Side-chain replacements in a nanobody against a DUF5611 protein

The target is a DUF5611 domain-containing protein from Cuniculiplasma.

Target sequence: MREYPVKKGYKTDVSTVMEKVGKFAKDAKANGEIITFTLPGLKKVDVECGKKNLFISTETDETYKEPMNSIKIFNNLLLELTGFDSKERKKRFSKL

Starting nanobody, numbered sequentially along the chain: EVQLVESGGGLVQAGGSLRLSCVASGISISDNAMAWYRQPPGNERDWVATIWLRGTYYADSVKGRFTVSRDNAKNTLYLQMNSLEPEDTATYYCWDIDDDIWGQGTLVTVSS

Predicted starting complex, target first:
């Protein structure tokens, strides 16, 4: 499970995150603070709603034939949930 | 300077093997979505393989013969190519999807 920082002013409560996930996945289910769903190329995505950040784990579907589409969708979801795109996450939160 | 540099291409007989390397400098590729593409002579660039999150993905034409992998300590992406066929002849490109950076390519020629 990987921690994703969330931009100031973005809410991380289950209700808010569930609504946002619903824009990407129709199968989303909440169980406590964890929202579980699927995306193209990911047979399981768990989003745990923390106080300030989100914690996300994934199970890849390696039989999926369009991983570039999967990457695009997942990055758009992360932008919606966190307010940071992939370049910002790498620049701000990666350590060498 | 940020760059990706492919190497390991060359001439090989059908049925042979090659291992391509893509060395990144100026950036880390450890957690990046990375891909291999190839451009056959006179044709468009085609997807070959992707490494993303904890998964690897392959075009149908190379599945079971090619393996993409990454060595984080060397900041290097690999493509192991086994059971090569003449239709695998192409310039192979490394792509850092997250940073949108391409390498210069390395030529692979498979003779019958």

Every structure and every effect on binding described here comes from computation, not experiment.

Trial 1. Mutant I27D, L53V, D99F; predicted binding is greatly diminished. In the starting binder, Leu53 of CDR2 rests against the target's Leu42, Thr58, Thr60 and Phe74. Asp99 of CDR3 forms a salt bridge with target Lys90, which Ile27 of CDR1 only grazes. The variant has no reliable pose. A shortened hydrophobic side chain and a lost charge pair are both plausible causes. The starting design remains the template, the best design so far, on which the next replacements are made.

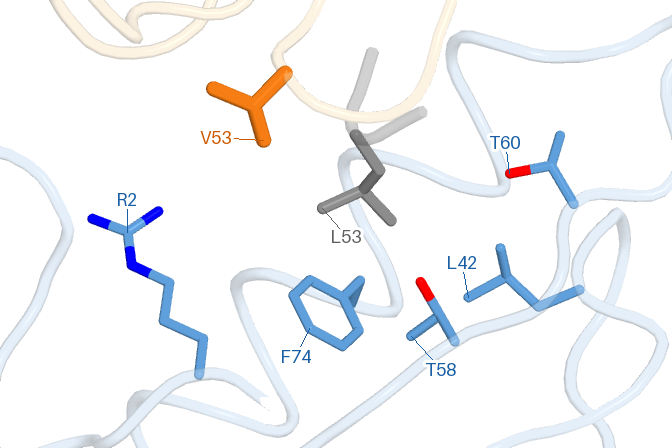
L53V beside target Leu42, Thr58, Thr60 and Phe74, with the old side chain gray, the new one orange and the target's residues blue. Each close-up shows one of several predicted models, with close polar atoms joined by dashes; the text goes by what most predictions agree on, which may be fewer bonds.

Trial 2. The D31R, R54K, I97V variant may well bind more tightly than the template, as modelled. In CDR1, Asp31 only brushes target Arg2, whereas Arg31 lies against target Arg2 and Leu96 and hydrogen-bonds to the Leu96 backbone, perhaps offsetting the closeness of like charges. Binder Lys54 stays peripheral, and Val97 retains the packing of Ile97 against target Met68 and Ile71. Elsewhere, binder Ala35 now meets target Met68, and binder Asp98 hydrogen-bonds to target Asn75 and touches Ser86. The credit cannot be divided, and all three replacements enter the template.

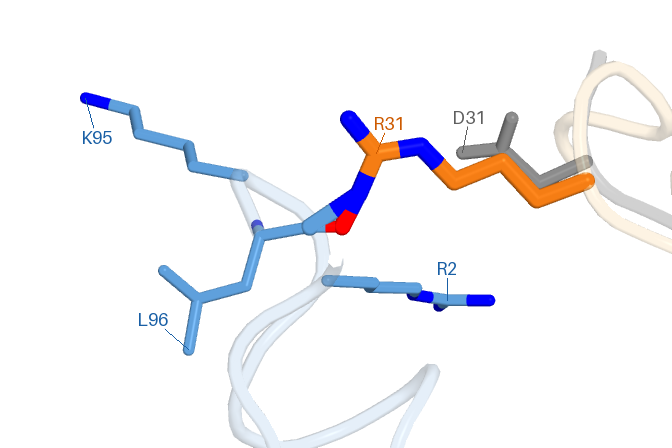
D31R with target Arg2, Lys95 and Leu96.

Trial 3. With L53Y, the binder is predicted to hold the target far less firmly. Tyrosine keeps contact with target Phe74 and adds a hydrogen bond to target Tyr4, but gives up leucine's contacts with Leu42, Thr58 and Thr60. Binder Asp98 also leaves target Ser86. The long, flat ring apparently fits this patch poorly, and the new bond does not compensate.

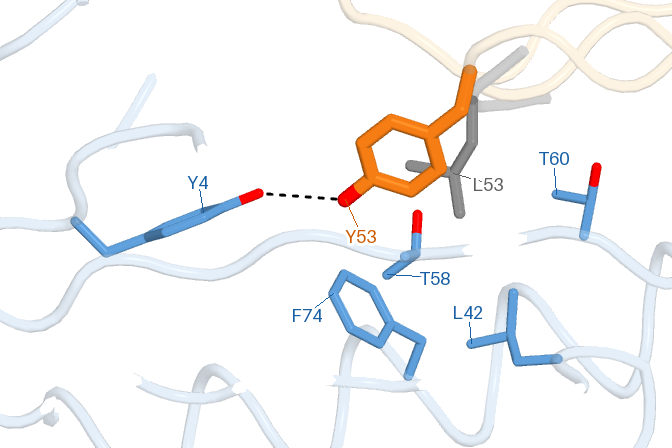
L53Y with target Tyr4, Leu42, Thr58, Thr60 and Phe74.

Trial 4. Against the template, Y57Q is predicted to leave the nanobody a much poorer binder. The ring of Tyr57 in CDR2 lies against target Glu62 and Pro67, and with glutamine no dependable complex emerges. Aromatic faces associate well with proline rings, and a flexible amide probably cannot supply the same surface.

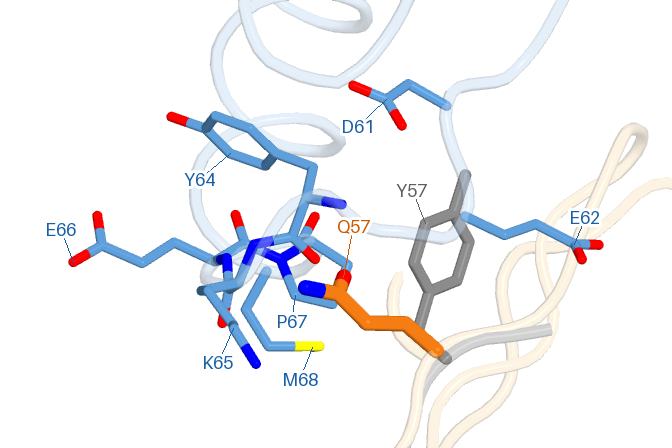
Y57Q laid onto the template's pose, near target Glu62, Tyr64 and Pro67.

Trial 5. The L53D variant is dropped; it is expected to bind far worse. Aspartate branches much as leucine does, yet the variant cannot be placed with confidence. The likely difficulty is charge: a carboxylate would have to shed water to sit against target Leu42 and Phe74, which offer no polar side chain in return.

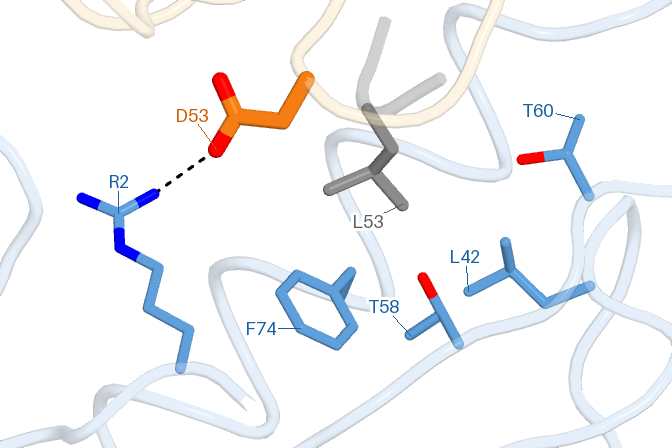
L53D with target Leu42, Thr58, Thr60 and Phe74.

Trial 6. On this prediction, W52N, G55R and D99K would make binding much weaker. In CDR2, Trp52 covers target Leu42 and the helical residues Ser70, Ile71 and Phe74, while Gly55 skims target Thr60 and Glu62. The replacements remove a broad ring, add bulk at a glycine, and turn the acidic partner of target Lys90 into a like charge. Any of these could explain why no convincing pose is found.

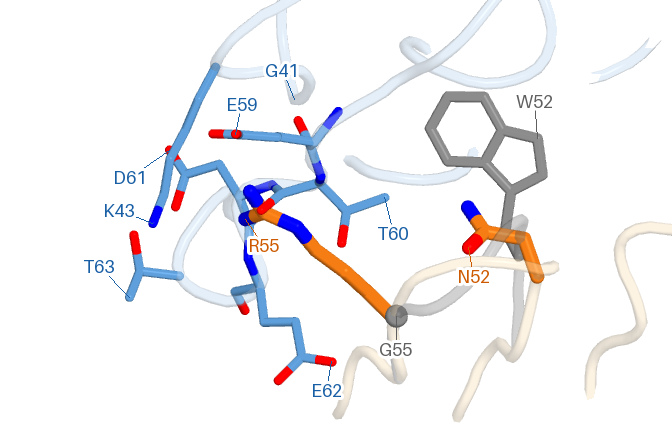
W52N and G55R laid onto the template's pose, near target Gly41, Thr60 and Glu62.

Trial 7. Mutant R31Y; predicted binding is preserved. Tyrosine still leans on target Arg2, without the charge repulsion, but loses arginine's packing and backbone hydrogen bond at target Leu96. Relief and loss may roughly cancel. The template keeps Arg31.

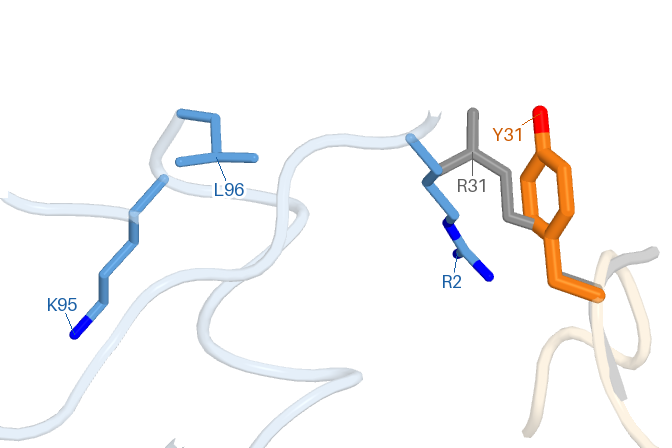
R31Y with target Arg2, Lys95 and Leu96.

Trial 8. Taken alone, W52Q is expected to make the nanobody bind far less tightly than the template. No reliable pose results, and this time the tryptophan is the only residue changed. Its indole seems to be an anchor, spanning target Leu42, Ser70, Ile71 and Phe74 with a largely nonpolar surface that glutamine lacks.

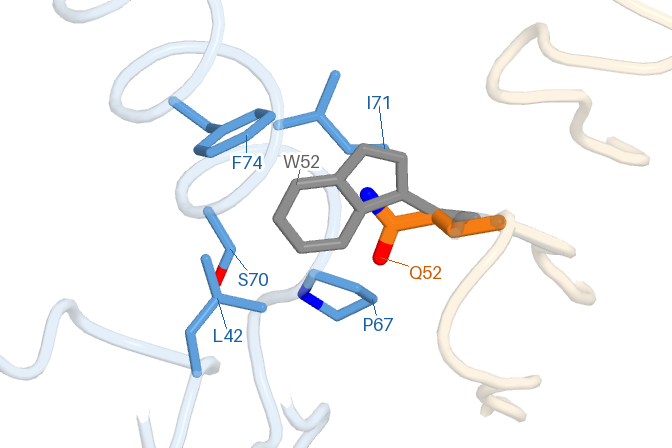
W52Q laid onto the template's pose, near target Leu42, Ser70, Ile71 and Phe74.

Trial 9. With R31D, K54R and D98H, the modelled binder holds the target much less firmly. Its placement becomes uncertain. The first two replacements restore residues of the starting design, which does have a defined pose, so suspicion falls on binder His98. It supplants the aspartate that hydrogen-bonds to target Asn75 and touches Ser86. Losing the reach of binder Arg31 to target Leu96 may also contribute.

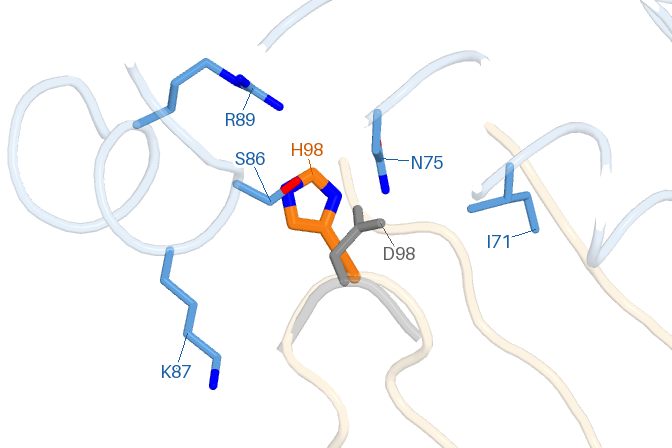
D98H laid onto the template's pose, near target Asn75, Ser86 and Lys87.

Trial 10. Against the template, T56N, D96N and V97L are predicted to give a far poorer binder. Binder Asn56 keeps the backbone hydrogen bond to target Glu62, and Asn96 loses only a glancing contact with target Lys90. Binder Leu97 touches target Ile71 but no longer Met68. Binder Ala35 also parts from Met68, and Asp98 from target Ser86. The larger leucine may disturb the seating of CDR3, although removing a negative charge near Lys90 could matter too.

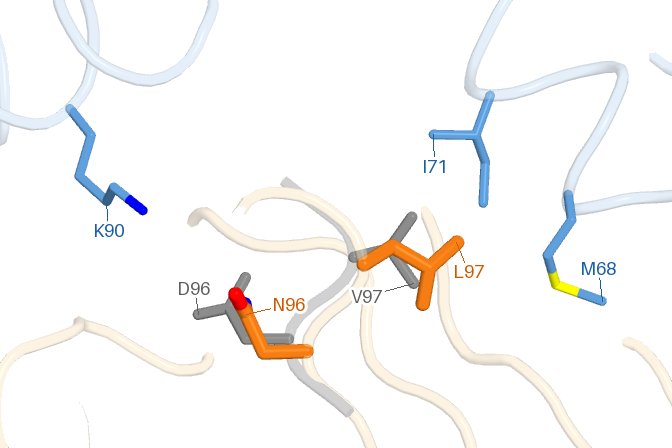
V97L and D96N with target Met68, Ile71 and Lys90.

Trial 11. The S28T variant brings no clear gain or loss in computed binding. Threonine, like serine, makes a backbone hydrogen bond from CDR1 to target Lys90, and a main-chain contact is presumably indifferent to an added methyl group. Ser28 stays in the template.

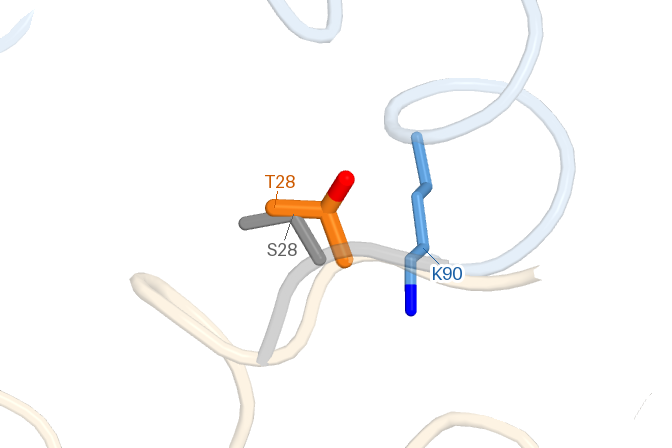
S28T with target Lys90.

Trial 12. On this prediction, T56L, Y57R and D96N would make binding far weaker. There is no trustworthy pose to inspect. In the template, Thr56 bonds to target Glu62 through the backbone, and Asp96 hardly reaches target Lys90. Removing binder Tyr57 from target Glu62 and Pro67 is the likeliest cause, given trial 4, but the other replacements are not cleared.

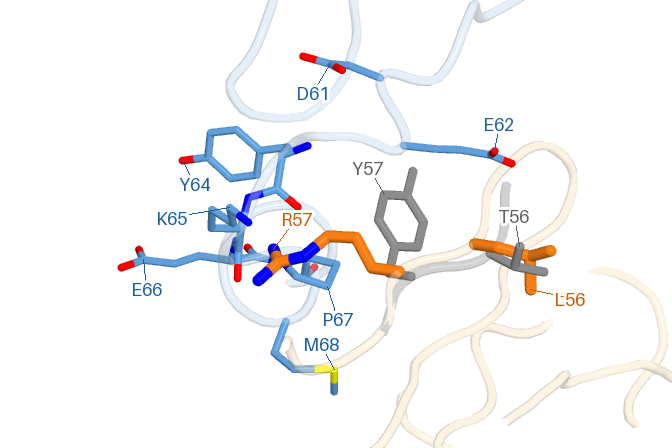
Y57R and T56L laid onto the template's pose, near target Glu62, Tyr64 and Pro67.

Trial 13. Mutant G55D; modelled binding is sharply diminished. Where glycine makes only faint contact, aspartate presses against target Thr60 and Glu62 and hydrogen-bonds to Thr60, but brings its charge close to that of Glu62. Meanwhile binder Thr56 loses its bond to Glu62, binder Leu53 leaves target Leu42, and binder Ala35 leaves target Met68. The local gains appear to come at the price of repulsion and a shifted interface.

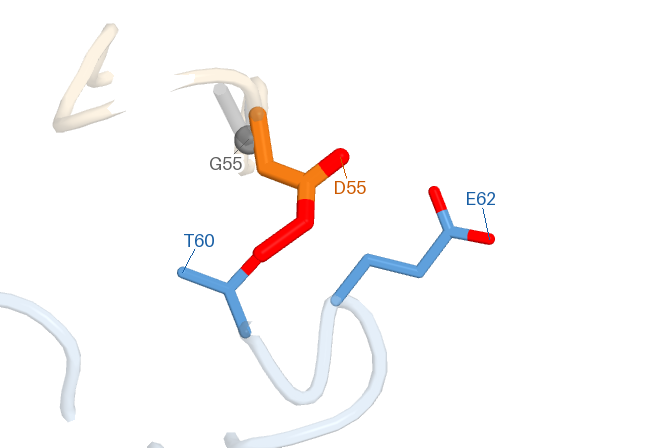
G55D with target Thr60 and Glu62.

Trial 14. Taken alone, the Y57F variant may well bind more tightly than the template, by this computation. Phenylalanine keeps the ring against target Glu62 and Pro67 and recovers a contact with target Thr60 that tyrosine makes in the starting design. The hydroxyl seems dispensable, and its removal may let the ring settle more closely. Phe57 is carried forward.

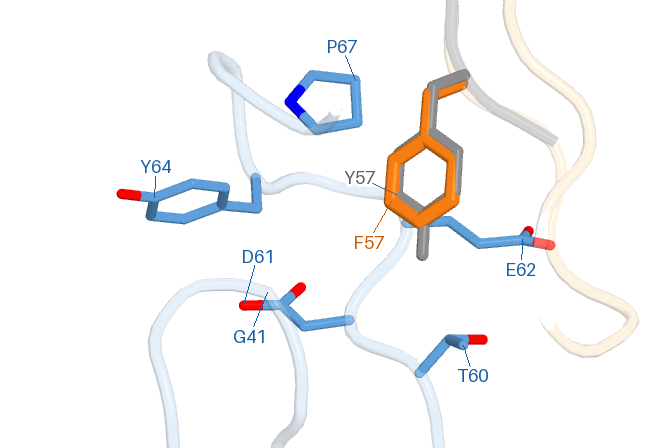
Y57F with target Thr60, Glu62 and Pro67.

Trial 15. With S28V, the binder is predicted to hold the target about as firmly as before. The backbone hydrogen bond to target Lys90 fades to a marginal contact, which suggests that it contributes little. The template retains serine.

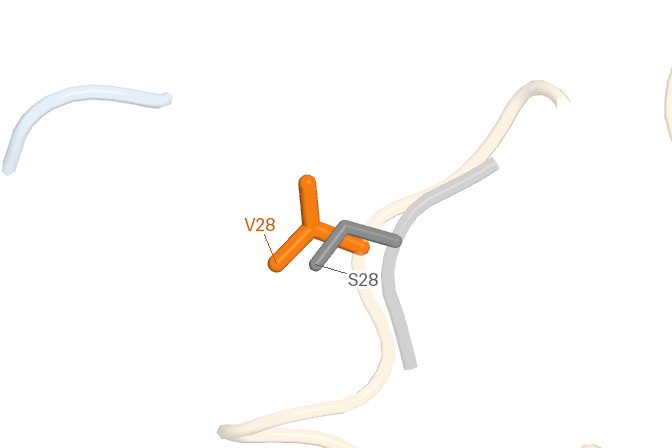
S28V in the binder, with no target residue close enough to be drawn.

Trial 16. Against the template, S28H, R31Y and D96Y are predicted to give a poorer binder. Binder His28 loses the bond to target Lys90 and merely grazes Ser94, while binder Tyr31 stays on target Arg2 but lacks the bond to Leu96. Binder Tyr96 now lies against Lys90, which gains a salt bridge to binder Asp98 and trades its hydrogen bond with binder Asn32 for simple packing. Since R31Y and other replacements at position 28 are neutral singly, this rearrangement around the lysine is a plausible, unproven cause.

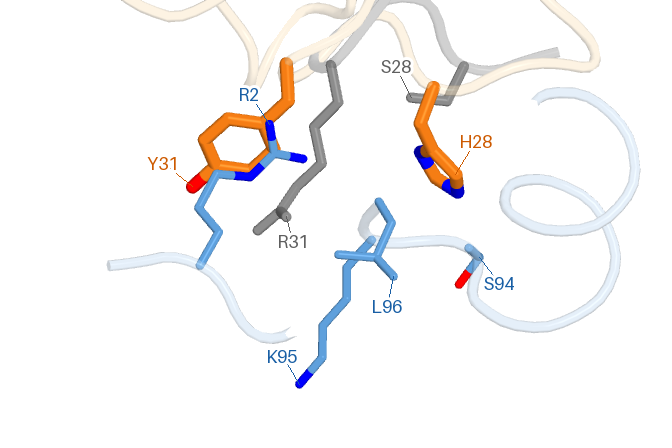
R31Y and S28H with target Arg2, Ser94, Lys95 and Leu96.

Trial 17. The L53D, F57K, V97F variant is discarded; its computed binding is far worse. No credible complex forms in the model, as with L53D alone. Lysine also removes the ring facing target Pro67, and phenylalanine may crowd the place where binder Val97 meets target Met68, but their separate costs cannot be judged.

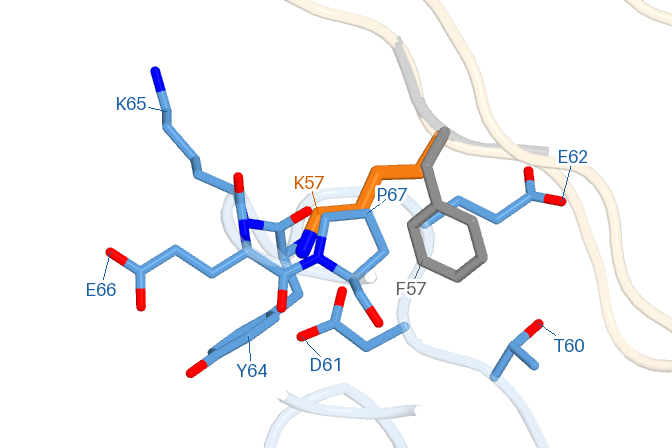
F57K laid onto the template's pose, near target Thr60, Glu62 and Pro67.

Trial 18. On this prediction, S30A, R31K and N32D would make binding stronger. In CDR1, Asp32 converts asparagine's hydrogen bond with target Lys90 into a salt bridge. Binder Lys31 remains against the like-charged target Arg2, packs against Leu96, and hydrogen-bonds to the target backbone at Lys95 as well as Leu96. Binder position 30 has no lasting contact before or after. The charge pair and the fuller grip on the target chain's end may both help, though neither is tested alone. All three replacements join the template.

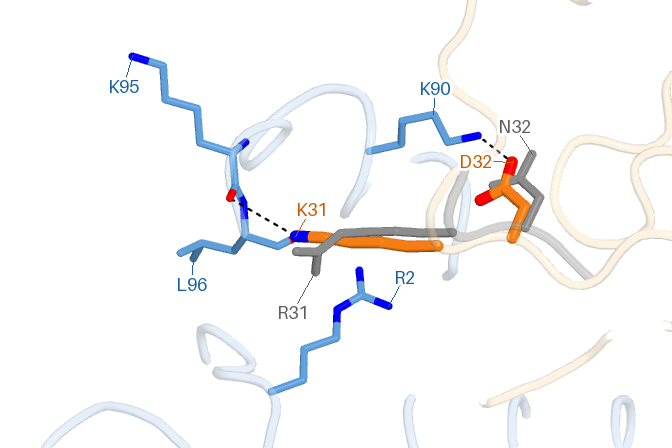
R31K and N32D with target Arg2, Lys90, Lys95 and Leu96.

Trial 19. Mutant L53V, F57L, D96H; expected binding is greatly diminished. The variant has no well-defined pose. Valine shortens the side chain facing target Leu42 and Phe74, leucine removes the aromatic face at target Pro67, and histidine removes an acid near target Lys90. L53V also figures in the large loss of trial 1, but is never isolated. The template is unchanged.

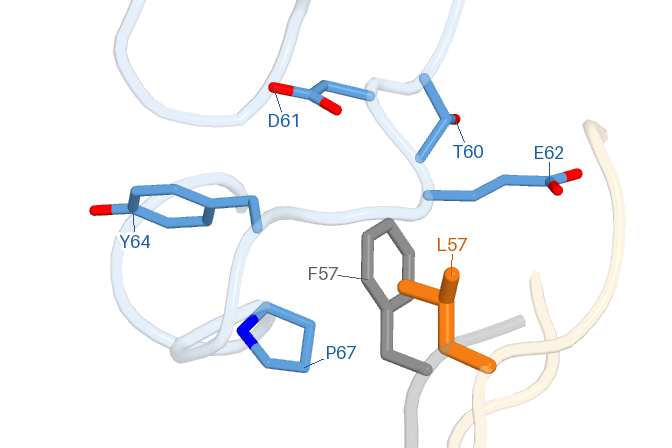
F57L with target Thr60, Glu62 and Pro67.

The best design overall is that of trial 18, which is predicted to bind far better than the starting nanobody and has a confidently modelled interface. It differs from the start by S30A, D31K, N32D, R54K, Y57F and I97V.

Final sequence: EVQLVESGGGLVQAGGSLRLSCVASGISIAKDAMAWYRQPPGNERDWVATIWLKGTFYADSVKGRFTVSRDNAKNTLYLQMNSLEPEDTATYYCWDVDDDIWGQGTLVTVSS

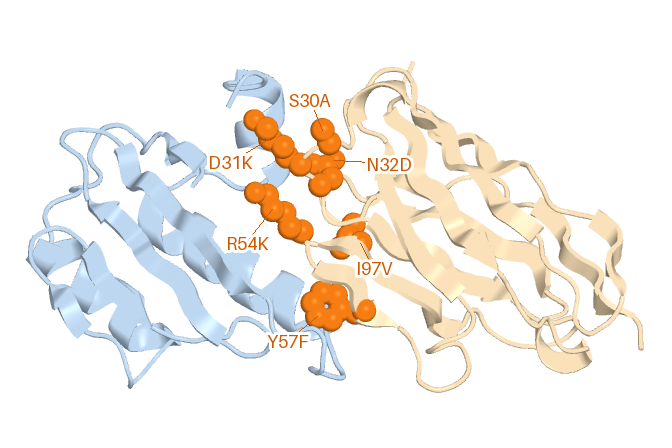
The whole final complex, with the target pale blue, the binder pale orange and the side chains that differ from the start as orange spheres.

The predictions favor a hydrophobic center built from CDR2. Binder Trp52 covers target Leu42, Ser70, Ile71 and Phe74, and binder Leu53 fills the adjoining patch toward target Thr58 and Thr60. Position 57 does best with an aromatic ring against target Pro67, phenylalanine ahead of tyrosine. Nearby, binder Ala35, Trp47, Thr50, Trp95 and Val97 surround target Met68. Of these only position 97 is varied, always alongside other replacements, and the better designs carry valine.

Around this center, the favored contacts are polar. Binder Asp32 and Asp99 pair with target Lys90, binder Asp60 pairs with target Lys65, and binder Asp98 bonds to target Asn75. Binder Lys31 reaches the backbone of target Lys95 and Leu96, although tyrosine does about as well as arginine at that position. Binder position 28 accepts serine, threonine or valine.

The predictions disfavor an amide in place of the ring at binder position 52 or 57, aspartate or tyrosine at 53, and an acid at 55 beside target Glu62. Every variant that replaces binder Asp96, Asp98 or Asp99 also fares worse, though none isolates the effect. A new hydrogen bond appears to be a poor exchange for the central packing.